# Shaping an antibody Fv against a bacterial MmcQ/YjbR family DNA-binding protein

The target, an MmcQ/YjbR family DNA-binding protein: MRGAGGMDMEGAAKLALALPEVLGGVGETGYANFDVGGKAMAWSYLARPDPKAARVLVPGVLAVRCAKETKAMLLEAAPERFFTDDHYRTYPAVLVRLEAIEAEELDGLLRGAWKTVAPTAVKKRHPHL

The starting Fv, each chain numbered sequentially: VH: QVQLKQSGAELMKPGASVKISCKATGYTFTDYEMEWVKQRPGHGLEWIGEILPKEGVGNYNEKFKGKATLTADTSSNTAYMQLSSLTSEDSAVYYCARGAPGGGDYALSFAFAFWGQGTSVTVSS VL: DIQLTQSPASLSASVGETVTITCRASGNINGFLAWYQQKQGKSPQLLVYNAKRLADGVPSRFSGSGSGTQYSLKINSLQPEDFGNYYCQHDITWPYTFGGGTKLELK

In silico complex, binder last:
């Protein structure tokens, strides 16, 4: 059940796959990944809430590549929809609770991730993005 | 740059115990699991288990419960594996390894991106 | 436990050839599959993770593919440094397991 303006993984996939030359999708087990030029731009979150158990997929959470400075700002400004954990603490990606984010905001984050990871040749083919 | 440096080769008698060390540099030791792998000719590679240095928790492949004990010393950034009651079947090269993420495009992988150089354990027959 | 079956167990090829190594899982591993290269006397080195993503510094002549239970590593235009042993490994859940290996030899 989504909150006001929230999303699900299917909606997130539509936004990611609409970007130029993005490959990926949501697998049979619900695990999502999205790449451009062989580099990951967004993917599903696997958590380990119990240190004695293997990691488990957390439905409705998408990791999105972003600059560390942007990550810090998002975490401060909107903790209801952005978070991190020890595993991601120093990594340039933010964890997004899809049920709490608007489509326009997520689209902006995914475009930023694309620009960050896409190879120069891909960016040159799509200069207006 | 992530580096894992293991202790040197061991020549052991049956029934003894041995403790192998793996010193980590180039990253925050407590942020990542440390994996242990056994390699013996004819038996390929086997995952022994992992240590979570922050929690002090070891998780084991059932095959190695009672044989291996995994620990970590966060003050020296060193993981340890102790093998008990050694037999000739314990003769192998043992690796420590760390998974991703650690850099580059390894953002979401549990694959073993960084490996120690290996420690040969030989148990005399 | 999920078992990984690698094929072939050994393979002879010449420099410049293209080779493909396969790895079949006994259950769905949903792309949680890695490939390692191990040269004589050295530790394994990660080549591919998440089935198709190249590790840092790995030449583009290596590529991974597959989904579900069927996976492949392809090496285009073999170079002398590519000869050695190759292992697949799944990382979807415990225990992590490895394929039996493929020895790639110069013909």
């Amino acid at each position: 059940m989504r909150g006001a303006g929230g999303m699900d993984m299917e909606g997130a996939a539509k936004l990611a796959l609409a970007l130029p030359e993005v490959l990926g999708g949501v697998g049979e087990t619900g695990y999502a990944n999205f790449d451009v030029g062989g580099k990951a731009m967004a993917w599903s979150y696997l958590a380990r809430p119990d240190p004695k158990a293997a990691r488990v997929l957390v439905p409705g959470v998408l990791a999105v590549r972003c600059a560390k400075e942007t990550k810090a700002m998002l975490l401060e400004a909107a903790p209801e929809r952005f978070f991190t954990d020890d595993h991601y603490r120093t990594y340039p990606a933010v964890l997004v609770r899809l049920e709490a984010i608007e489509a326009e905001e997520l689209d902006g984050l995914l475009r930023g991730a694309w620009k960050t990871v896409a190879p120069t040749a891909v960016k040159k083919r799509h200069p207006h993005l | 740059q992530v580096q894992l440096k293991q202790s040197g080769a061991e020549l052991m008698k049956p029934g003894a115990s041995v403790k192998i060390s793996c010193k980590a540099t180039g990253y925050t030791f407590t942020d990542y699991e440390m994996e242990w792998v056994k390699q013996r000719p004819g038996h390929g590679l086997e995952w022994i288990g992992e240590i979570l240095p922050k929690e002090g928790v070891g998780n084991y492949n059932e095959k190695f419960k009672g044989k291996a004990t995994l620990t970590a010393d966060t003050s020296s950034n060193t993981a340890y594996m102790q093998l008990s009651s050694l037999t000739s079947e314990d003769s192998a090269v043992y690796y420590c390894a760390r998974g991703a993420p650690g850099g580059g495009d390894y953002a979401l992988s549990f694959a073993f991106a960084f490996w120690g150089q290996g420690t040969s354990v030989t148990v005399s027959s | 436990d999920i078992q990984l079956t690698q094929s072939p167990a050994s393979l002879s090829a010449s420099v410049g050839e293209t080779v493909t190594i396969t790895c079949r899982a006994s259950g769905n591993i949903n792309g949680f599959l890695a490939w390692y290269q191990q040269k004589q006397g050295k530790s394994p080195q990660l080549l591919v993770y998440n089935a198709k993503r190249l590790a840092d510094g790995v030449p583009s002549r290596f590529s991974g593919s597959g989904s579900g239970t069927q996976y492949s590593l392809k090496i285009n235009s073999l170079q002398p440094e590519d000869f050695g042993n190759y292992y697949c490994q799944h990382d979807i859940t415990w225990p992590y397991t490895f394929g039996g290996g493929t020895k790639l030899e110069l013909k």

Every structure and binding outcome here is computed, and none has been measured.

## 1. Light position 53

Does light Arg53→Tyr help or hurt predicted binding? It helps, and the mutant becomes the template, the best design so far and the base for further replacements.

In CDR-L2, arginine forms a salt bridge with target Asp35 and leans on Ala40. Tyrosine hydrogen-bonds to target Asn33 and Asp35 and lies against Asp35, Gly38, Lys39 and Ala40. Light Lys52 takes over the salt bridge. The ring's broader coverage probably outweighs heavy Asp105 losing its bridge to target Arg65 and its packing against Lys39.

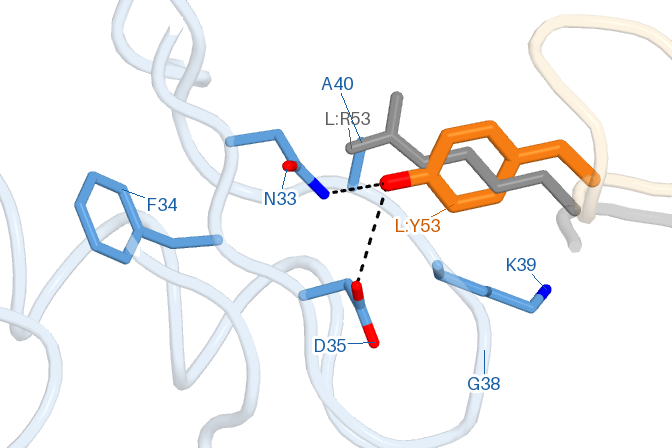
Light Arg53→Tyr near target Asn33, Asp35 and Lys39, with the old side chain gray, the new one orange and target residues blue. In every panel, a dashed line is a polar contact in that particular model; the text goes by what most predictions agree on, which may be fewer bonds.

## 2. Heavy position 110 and light position 53

Does heavy Phe110→Leu/light Tyr53→Thr give the target a stronger predicted partner? No, a much weaker one, so the template stays.

In CDR-H3, Phe110 rests against target Arg55 and His87, whereas leucine only grazes Leu46 and Arg55. Light Thr53 keeps the hydrogen bond to target Asp35 but covers only Lys39. The pose shifts, and light Lys52 loses its salt bridge as light Asp56 gains one. Removing two rings plausibly costs too much surface, though their shares cannot be separated.

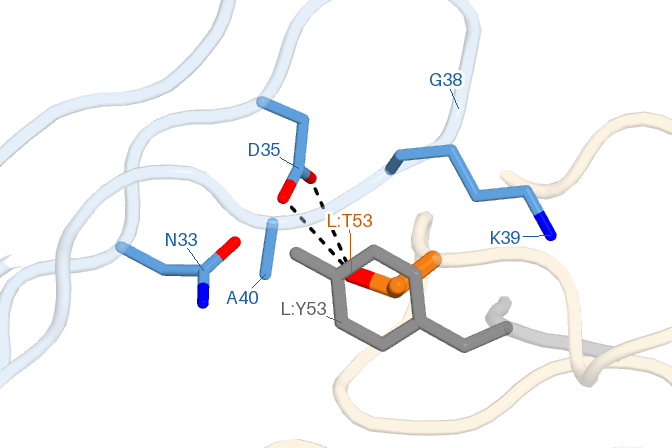
Light Tyr53→Thr beside target Asn33, Asp35 and Lys39.

## 3. Heavy position 108 and light position 32

If we make heavy Leu108→Pro/light Phe32→Ala, do we lose predicted affinity? Yes, it falls sharply, and neither replacement is kept.

In the template, heavy Leu108 in CDR-H3 meets target Trp43, and light Phe32 in CDR-L1 covers target Tyr31 and Leu46. The mutant cannot be placed reliably on the target, so there are no new contacts to read. Lost hydrophobic packing or an altered loop could be responsible.

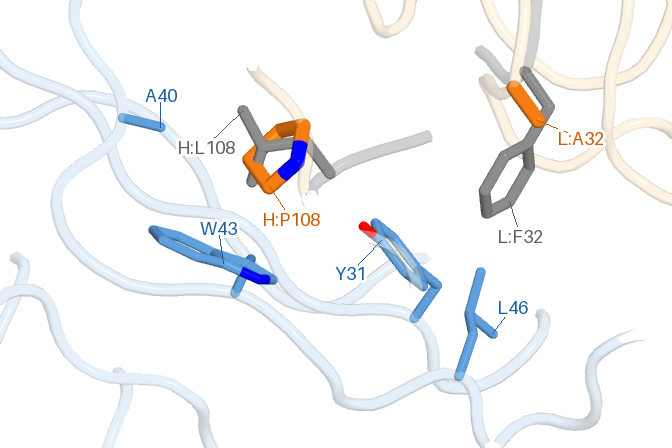
Heavy Leu108→Pro/light Phe32→Ala, with target Tyr31, Trp43 and Leu46.

## 4. Heavy position 107

Does heavy Ala107→Pro damage the modelled interface? No, it likely benefits binding, and this mutant is the new template.

Alanine contacts target Tyr88. With proline, the CDR-H3 backbone hydrogen-bonds to target Trp43 and Tyr88, and the ring nestles against Trp43 and Tyr91. Proline restricts backbone motion and sits well against aromatic faces, and both properties may matter here.

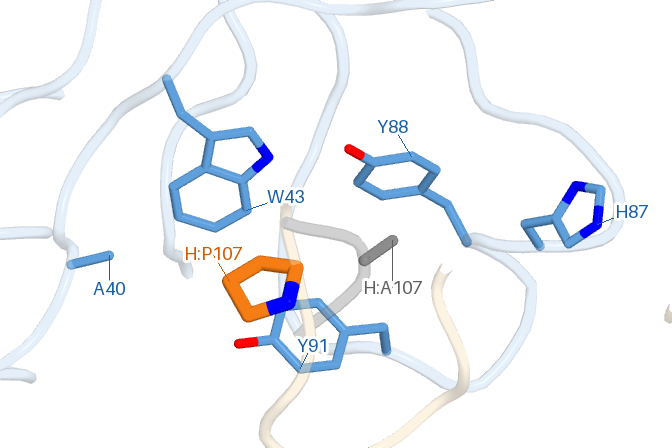
Heavy Ala107→Pro among target Trp43, Tyr88 and Tyr91.

## 5. Heavy position 52

Is heavy Leu52→Trp predicted to help or hurt? It hurts, and leucine stays.

This CDR-H2 leucine fits against target Arg48 and Pro51. Tryptophan gives up both and merely brushes target His87. Light Trp94 picks up contact with target Arg48, but heavy Pro107 loses its hydrogen bond to target Trp43. The site seems to reward leucine's shape more than sheer size.

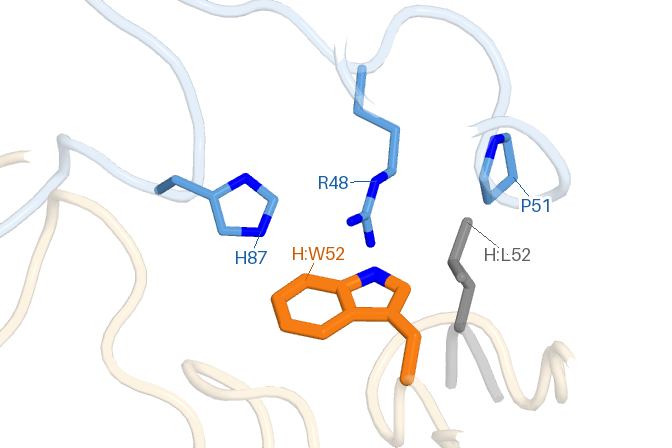
Heavy Leu52→Trp near target Arg48, Pro51 and His87.

## 6. Light position 30

Would light Asn30→Glu make a stronger partner in the prediction? No, an equivalent one, and the template is unchanged.

Both side chains touch and hydrogen-bond to target Thr29 from CDR-L1. Glutamate drops the contact with target Tyr31 and finds no salt bridge. Keeping the hold on Thr29 may be enough.

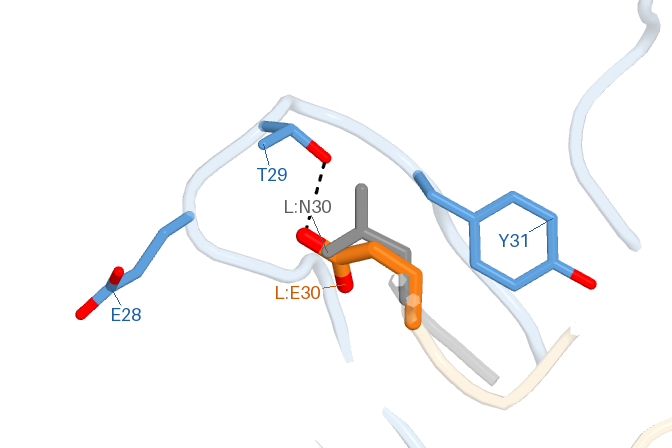
Light Asn30→Glu beside target Glu28, Thr29 and Tyr31.

## 7. Heavy positions 33 and 104

Does heavy Glu33→Asp/Gly104→Leu cost predicted affinity? Yes, it drops, so the pair is set aside.

In CDR-H1, Glu33 forms salt bridges with target Arg48 and Arg55, lies along Arg48 and hydrogen-bonds to His87. Aspartate, one carbon shorter, keeps only the bridges. In CDR-H3, Leu104 makes as little contact with target Tyr91 as glycine does. Heavy Asp105 gains a bridge to target Lys39, yet the shorter reach at 33 may cost more; neither replacement is tested alone.

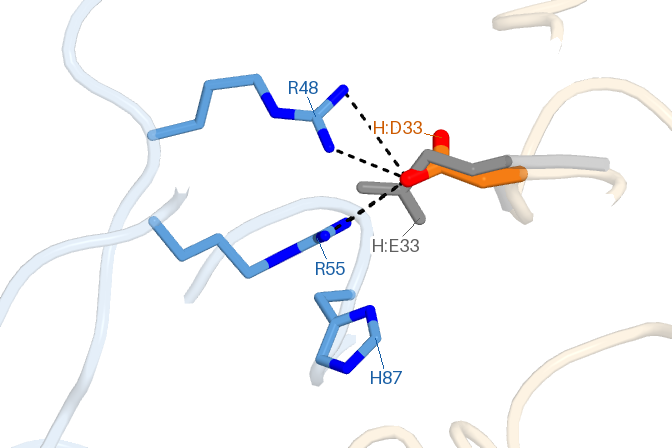
Heavy Glu33→Asp facing target Arg48, Arg55 and His87.

## 8. Heavy positions 31 and 52

Does the modelled interface suffer from heavy Asp31→Trp/Leu52→Asp? Yes, binding likely suffers, and we keep the template.

Asp31 in CDR-H1 has a salt bridge to target Arg89 and a backbone hydrogen bond to His87, but sits against the like-charged Asp86. Tryptophan trades all this for packing against Arg89. Heavy Asp52 leaves target Arg48 and scarcely reaches Pro51. Losing leucine's fit again could explain the result, although position 31 may contribute.

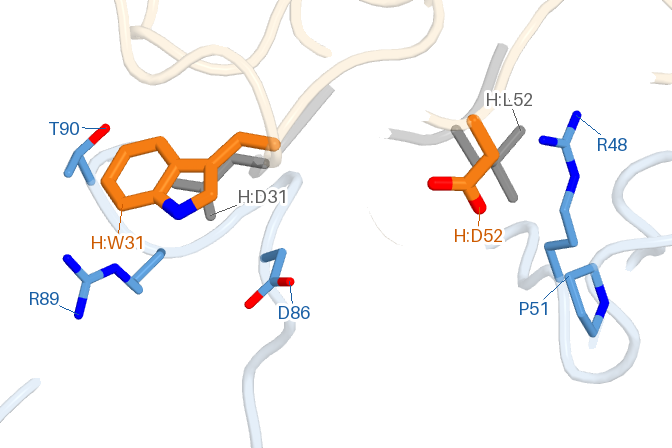
Heavy Asp31→Trp/Leu52→Asp, with target Arg48, Pro51, Asp86 and Arg89.

## 9. Light positions 30 and 53

Does light Asn30→Asp/Tyr53→Asn help or hurt in the model? It hurts, and the template stands.

Asp30 keeps the bond to target Thr29 and adds hydrogen bonds to the backbone of Glu28 and Thr29. Light Asn53 bonds to target Asn33 and the Gly38 backbone, but loses tyrosine's packing across Asp35, Gly38, Lys39 and Ala40. This suggests that extra hydrogen bonds do not make up for the ring's surface, though the two effects are entangled.

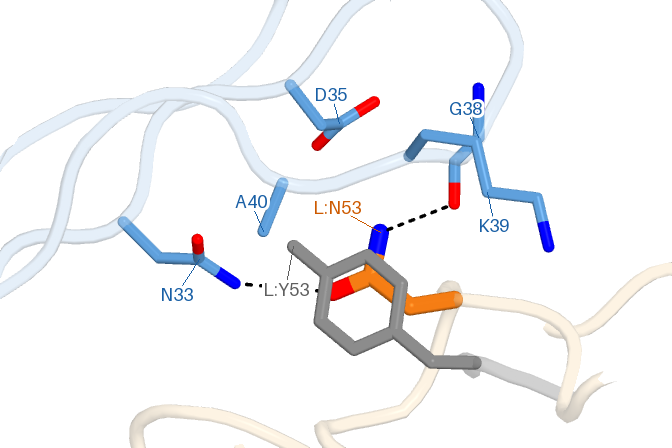
Light Tyr53→Asn near target Asn33, Asp35 and Gly38.

## 10. Heavy positions 99 and 108

Does heavy Gly99→Ile/Leu108→Pro offer the target a stronger predicted partner? Yes, and both replacements enter the template.

At the base of CDR-H3, Gly99 has no lasting target contact, and isoleucine only skims target Arg55 and His87. Pro108 extends leucine's contact with target Trp43 to Tyr88 and Tyr91. Heavy Asp105 gains bridges to target Lys39 and Arg65, and the heavy Tyr106 backbone bonds to target Tyr91, while heavy Pro107 gives up some contacts.

The loop appears to settle better, through either replacement or both. Pro108 also appears in mutant 3, but there light Phe32 is gone and heavy Pro107 and Ile99 are absent, so context probably matters.

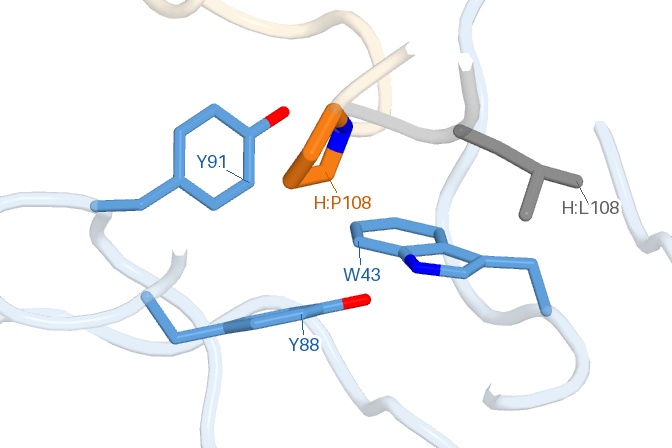
Heavy Leu108→Pro with target Trp43, Tyr88 and Tyr91, the old binder laid onto the new pose.

## 11. Heavy positions 52 and 99

If we make heavy Leu52→Thr/Ile99→Arg, is predicted affinity lost? Yes, it falls, and the template remains.

Threonine loses target Pro51 and hardly meets Arg48. Heavy Arg99 contacts and hydrogen-bonds to target His87, but brings its positive charge close to target Arg55. Heavy Glu33 also stops lying along target Arg48. Poorer packing and repulsion are both plausible causes.

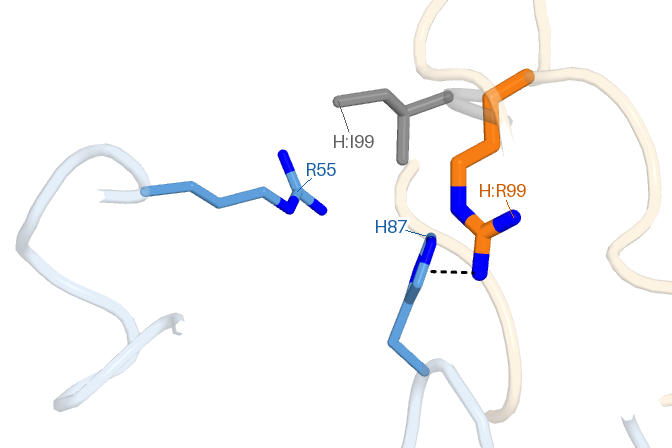
Heavy Ile99→Arg near target Arg55 and His87.

## 12. Heavy positions 31 and 108

Does heavy Asp31→Thr/Pro108→Val harm the modelled interface? No, it likely benefits binding, and the mutant becomes the template.

Thr31 gives up the salt bridge to target Arg89, but removes the like charge beside Asp86 and makes a backbone hydrogen bond to His87. Val108 keeps target Tyr88 and Tyr91 while releasing Trp43. The backbones of heavy Gly103 and Asp105 gain hydrogen bonds to target Tyr91 and Ala40, respectively. Relief of repulsion, a better-seated loop or both may explain the gain.

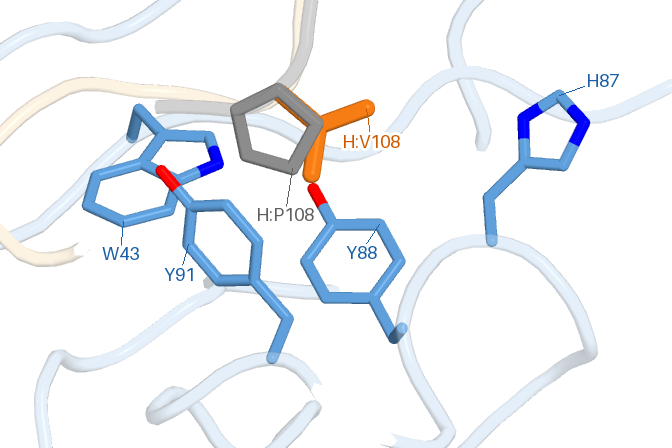
Heavy Pro108→Val among target Trp43, Tyr88 and Tyr91.

## 13. Heavy positions 57 and 58

Should we expect heavy Val57→Asn/Gly58→Arg to help or hurt? It hurts badly in the prediction, and the pair is dropped.

Val57 rests against target Pro51 and Lys52, and asparagine keeps only Pro51. Neither glycine nor arginine at 58 holds a steady target contact. Heavy Leu52 loses target Arg48 and Pro51, and heavy Glu55 loses Pro51. This spreading loss hints that CDR-H2 is displaced, perhaps because it needs valine's packing or glycine's backbone freedom.

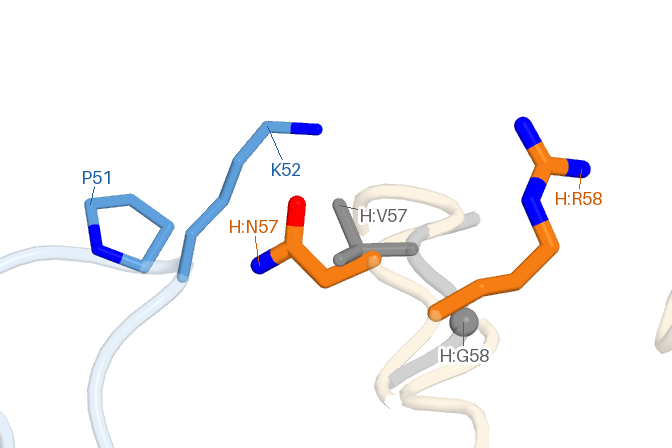
Heavy Val57→Asn/Gly58→Arg beside target Pro51 and Lys52.

## 14. Light position 52

Does light Lys52→Asn yield a stronger predicted partner? No, a far weaker one, so lysine stays.

This CDR-L2 lysine hydrogen-bonds to target Asn33 and forms a salt bridge with Asp35. Asparagine, shorter and neutral, keeps no steady contact. The backbone bonds from heavy Gly103, Gly104 and Asp105 to the target vanish too, suggesting that the lysine helps hold the wider interface in register.

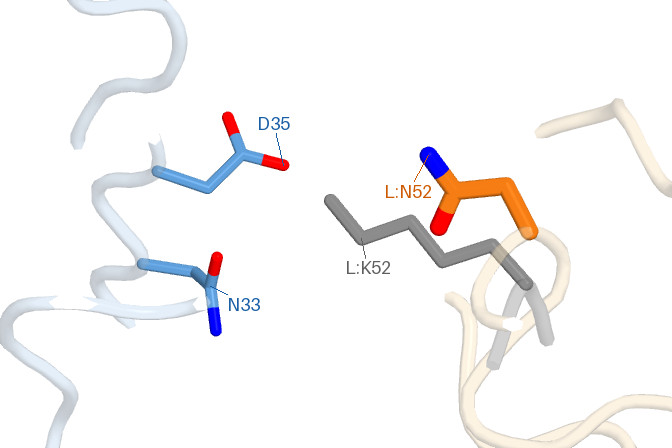
Light Lys52→Asn facing target Asn33 and Asp35.

## 15. Heavy position 104

Do we lose predicted affinity with heavy Gly104→Asp? No, it stays about the same, and the template keeps glycine.

Both residues hydrogen-bond to target Arg65 through the backbone. Aspartate adds contact with target Pro92 but no salt bridge. As with leucine earlier, a side chain here seems to find little useful to do.

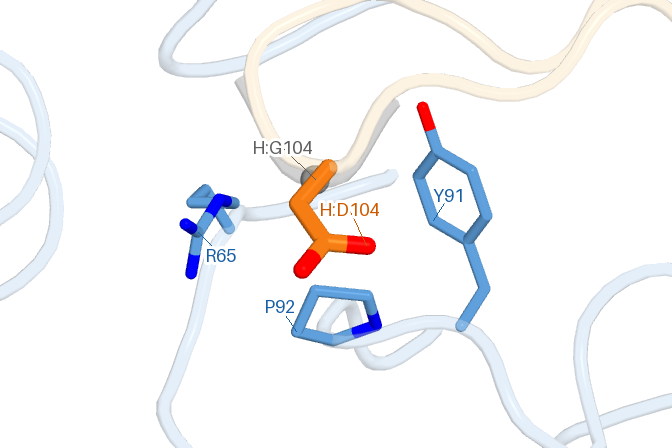
Heavy Gly104→Asp near target Arg65, Tyr91 and Pro92.

## What this target wants

The best design is mutant 12, carrying light Arg53→Tyr and heavy Asp31→Thr/Gly99→Ile/Ala107→Pro/Leu108→Val. Its modelled interface is confident, and it is predicted to bind far better than the starting Fv.

Its sequence: VH: QVQLKQSGAELMKPGASVKISCKATGYTFTTYEMEWVKQRPGHGLEWIGEILPKEGVGNYNEKFKGKATLTADTSSNTAYMQLSSLTSEDSAVYYCARIAPGGGDYPVSFAFAFWGQGTSVTVSS VL: DIQLTQSPASLSASVGETVTITCRASGNINGFLAWYQQKQGKSPQLLVYNAKYLADGVPSRFSGSGSGTQYSLKINSLQPEDFGNYYCQHDITWPYTFGGGTKLELK

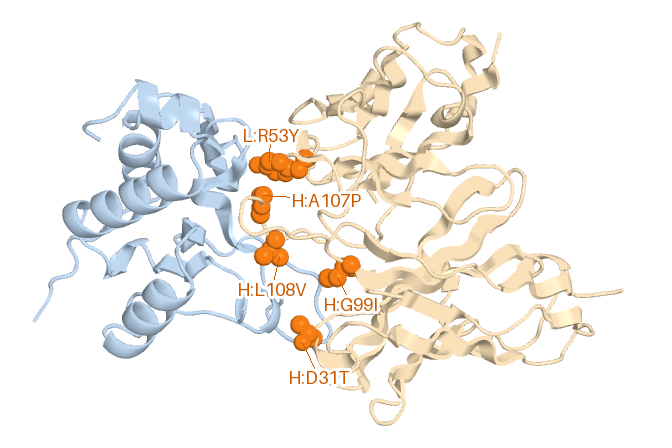
The final complex, target pale blue and binder pale orange, with side chains that differ from the start as orange spheres.

The predictions favor compact nonpolar residues at heavy 107 and 108, here proline and valine, against target Trp43, Tyr88 and Tyr91. They favor a long cation at light 52 and tyrosine at light 53 around target Asn33 and Asp35, and leucine at heavy 52 against target Arg48 and Pro51. The best design's acids meet the target's basic residues: heavy Glu33 and Glu50 at Arg48, Glu33 also at Arg55, and heavy Asp105 at Lys39 and Arg65.

Paired replacements give less certain support for keeping heavy Glu33, Val57, Gly58 and Phe110 and light Phe32, and for a small neutral residue at heavy 31 with isoleucine at heavy 99. Light 30 and heavy 104 each tolerate an acid without gain. The predictions lean against shrinking aromatic contacts, shortening charged anchors, disturbing CDR-H2, and placing like charges beside target Arg55 or Asp86.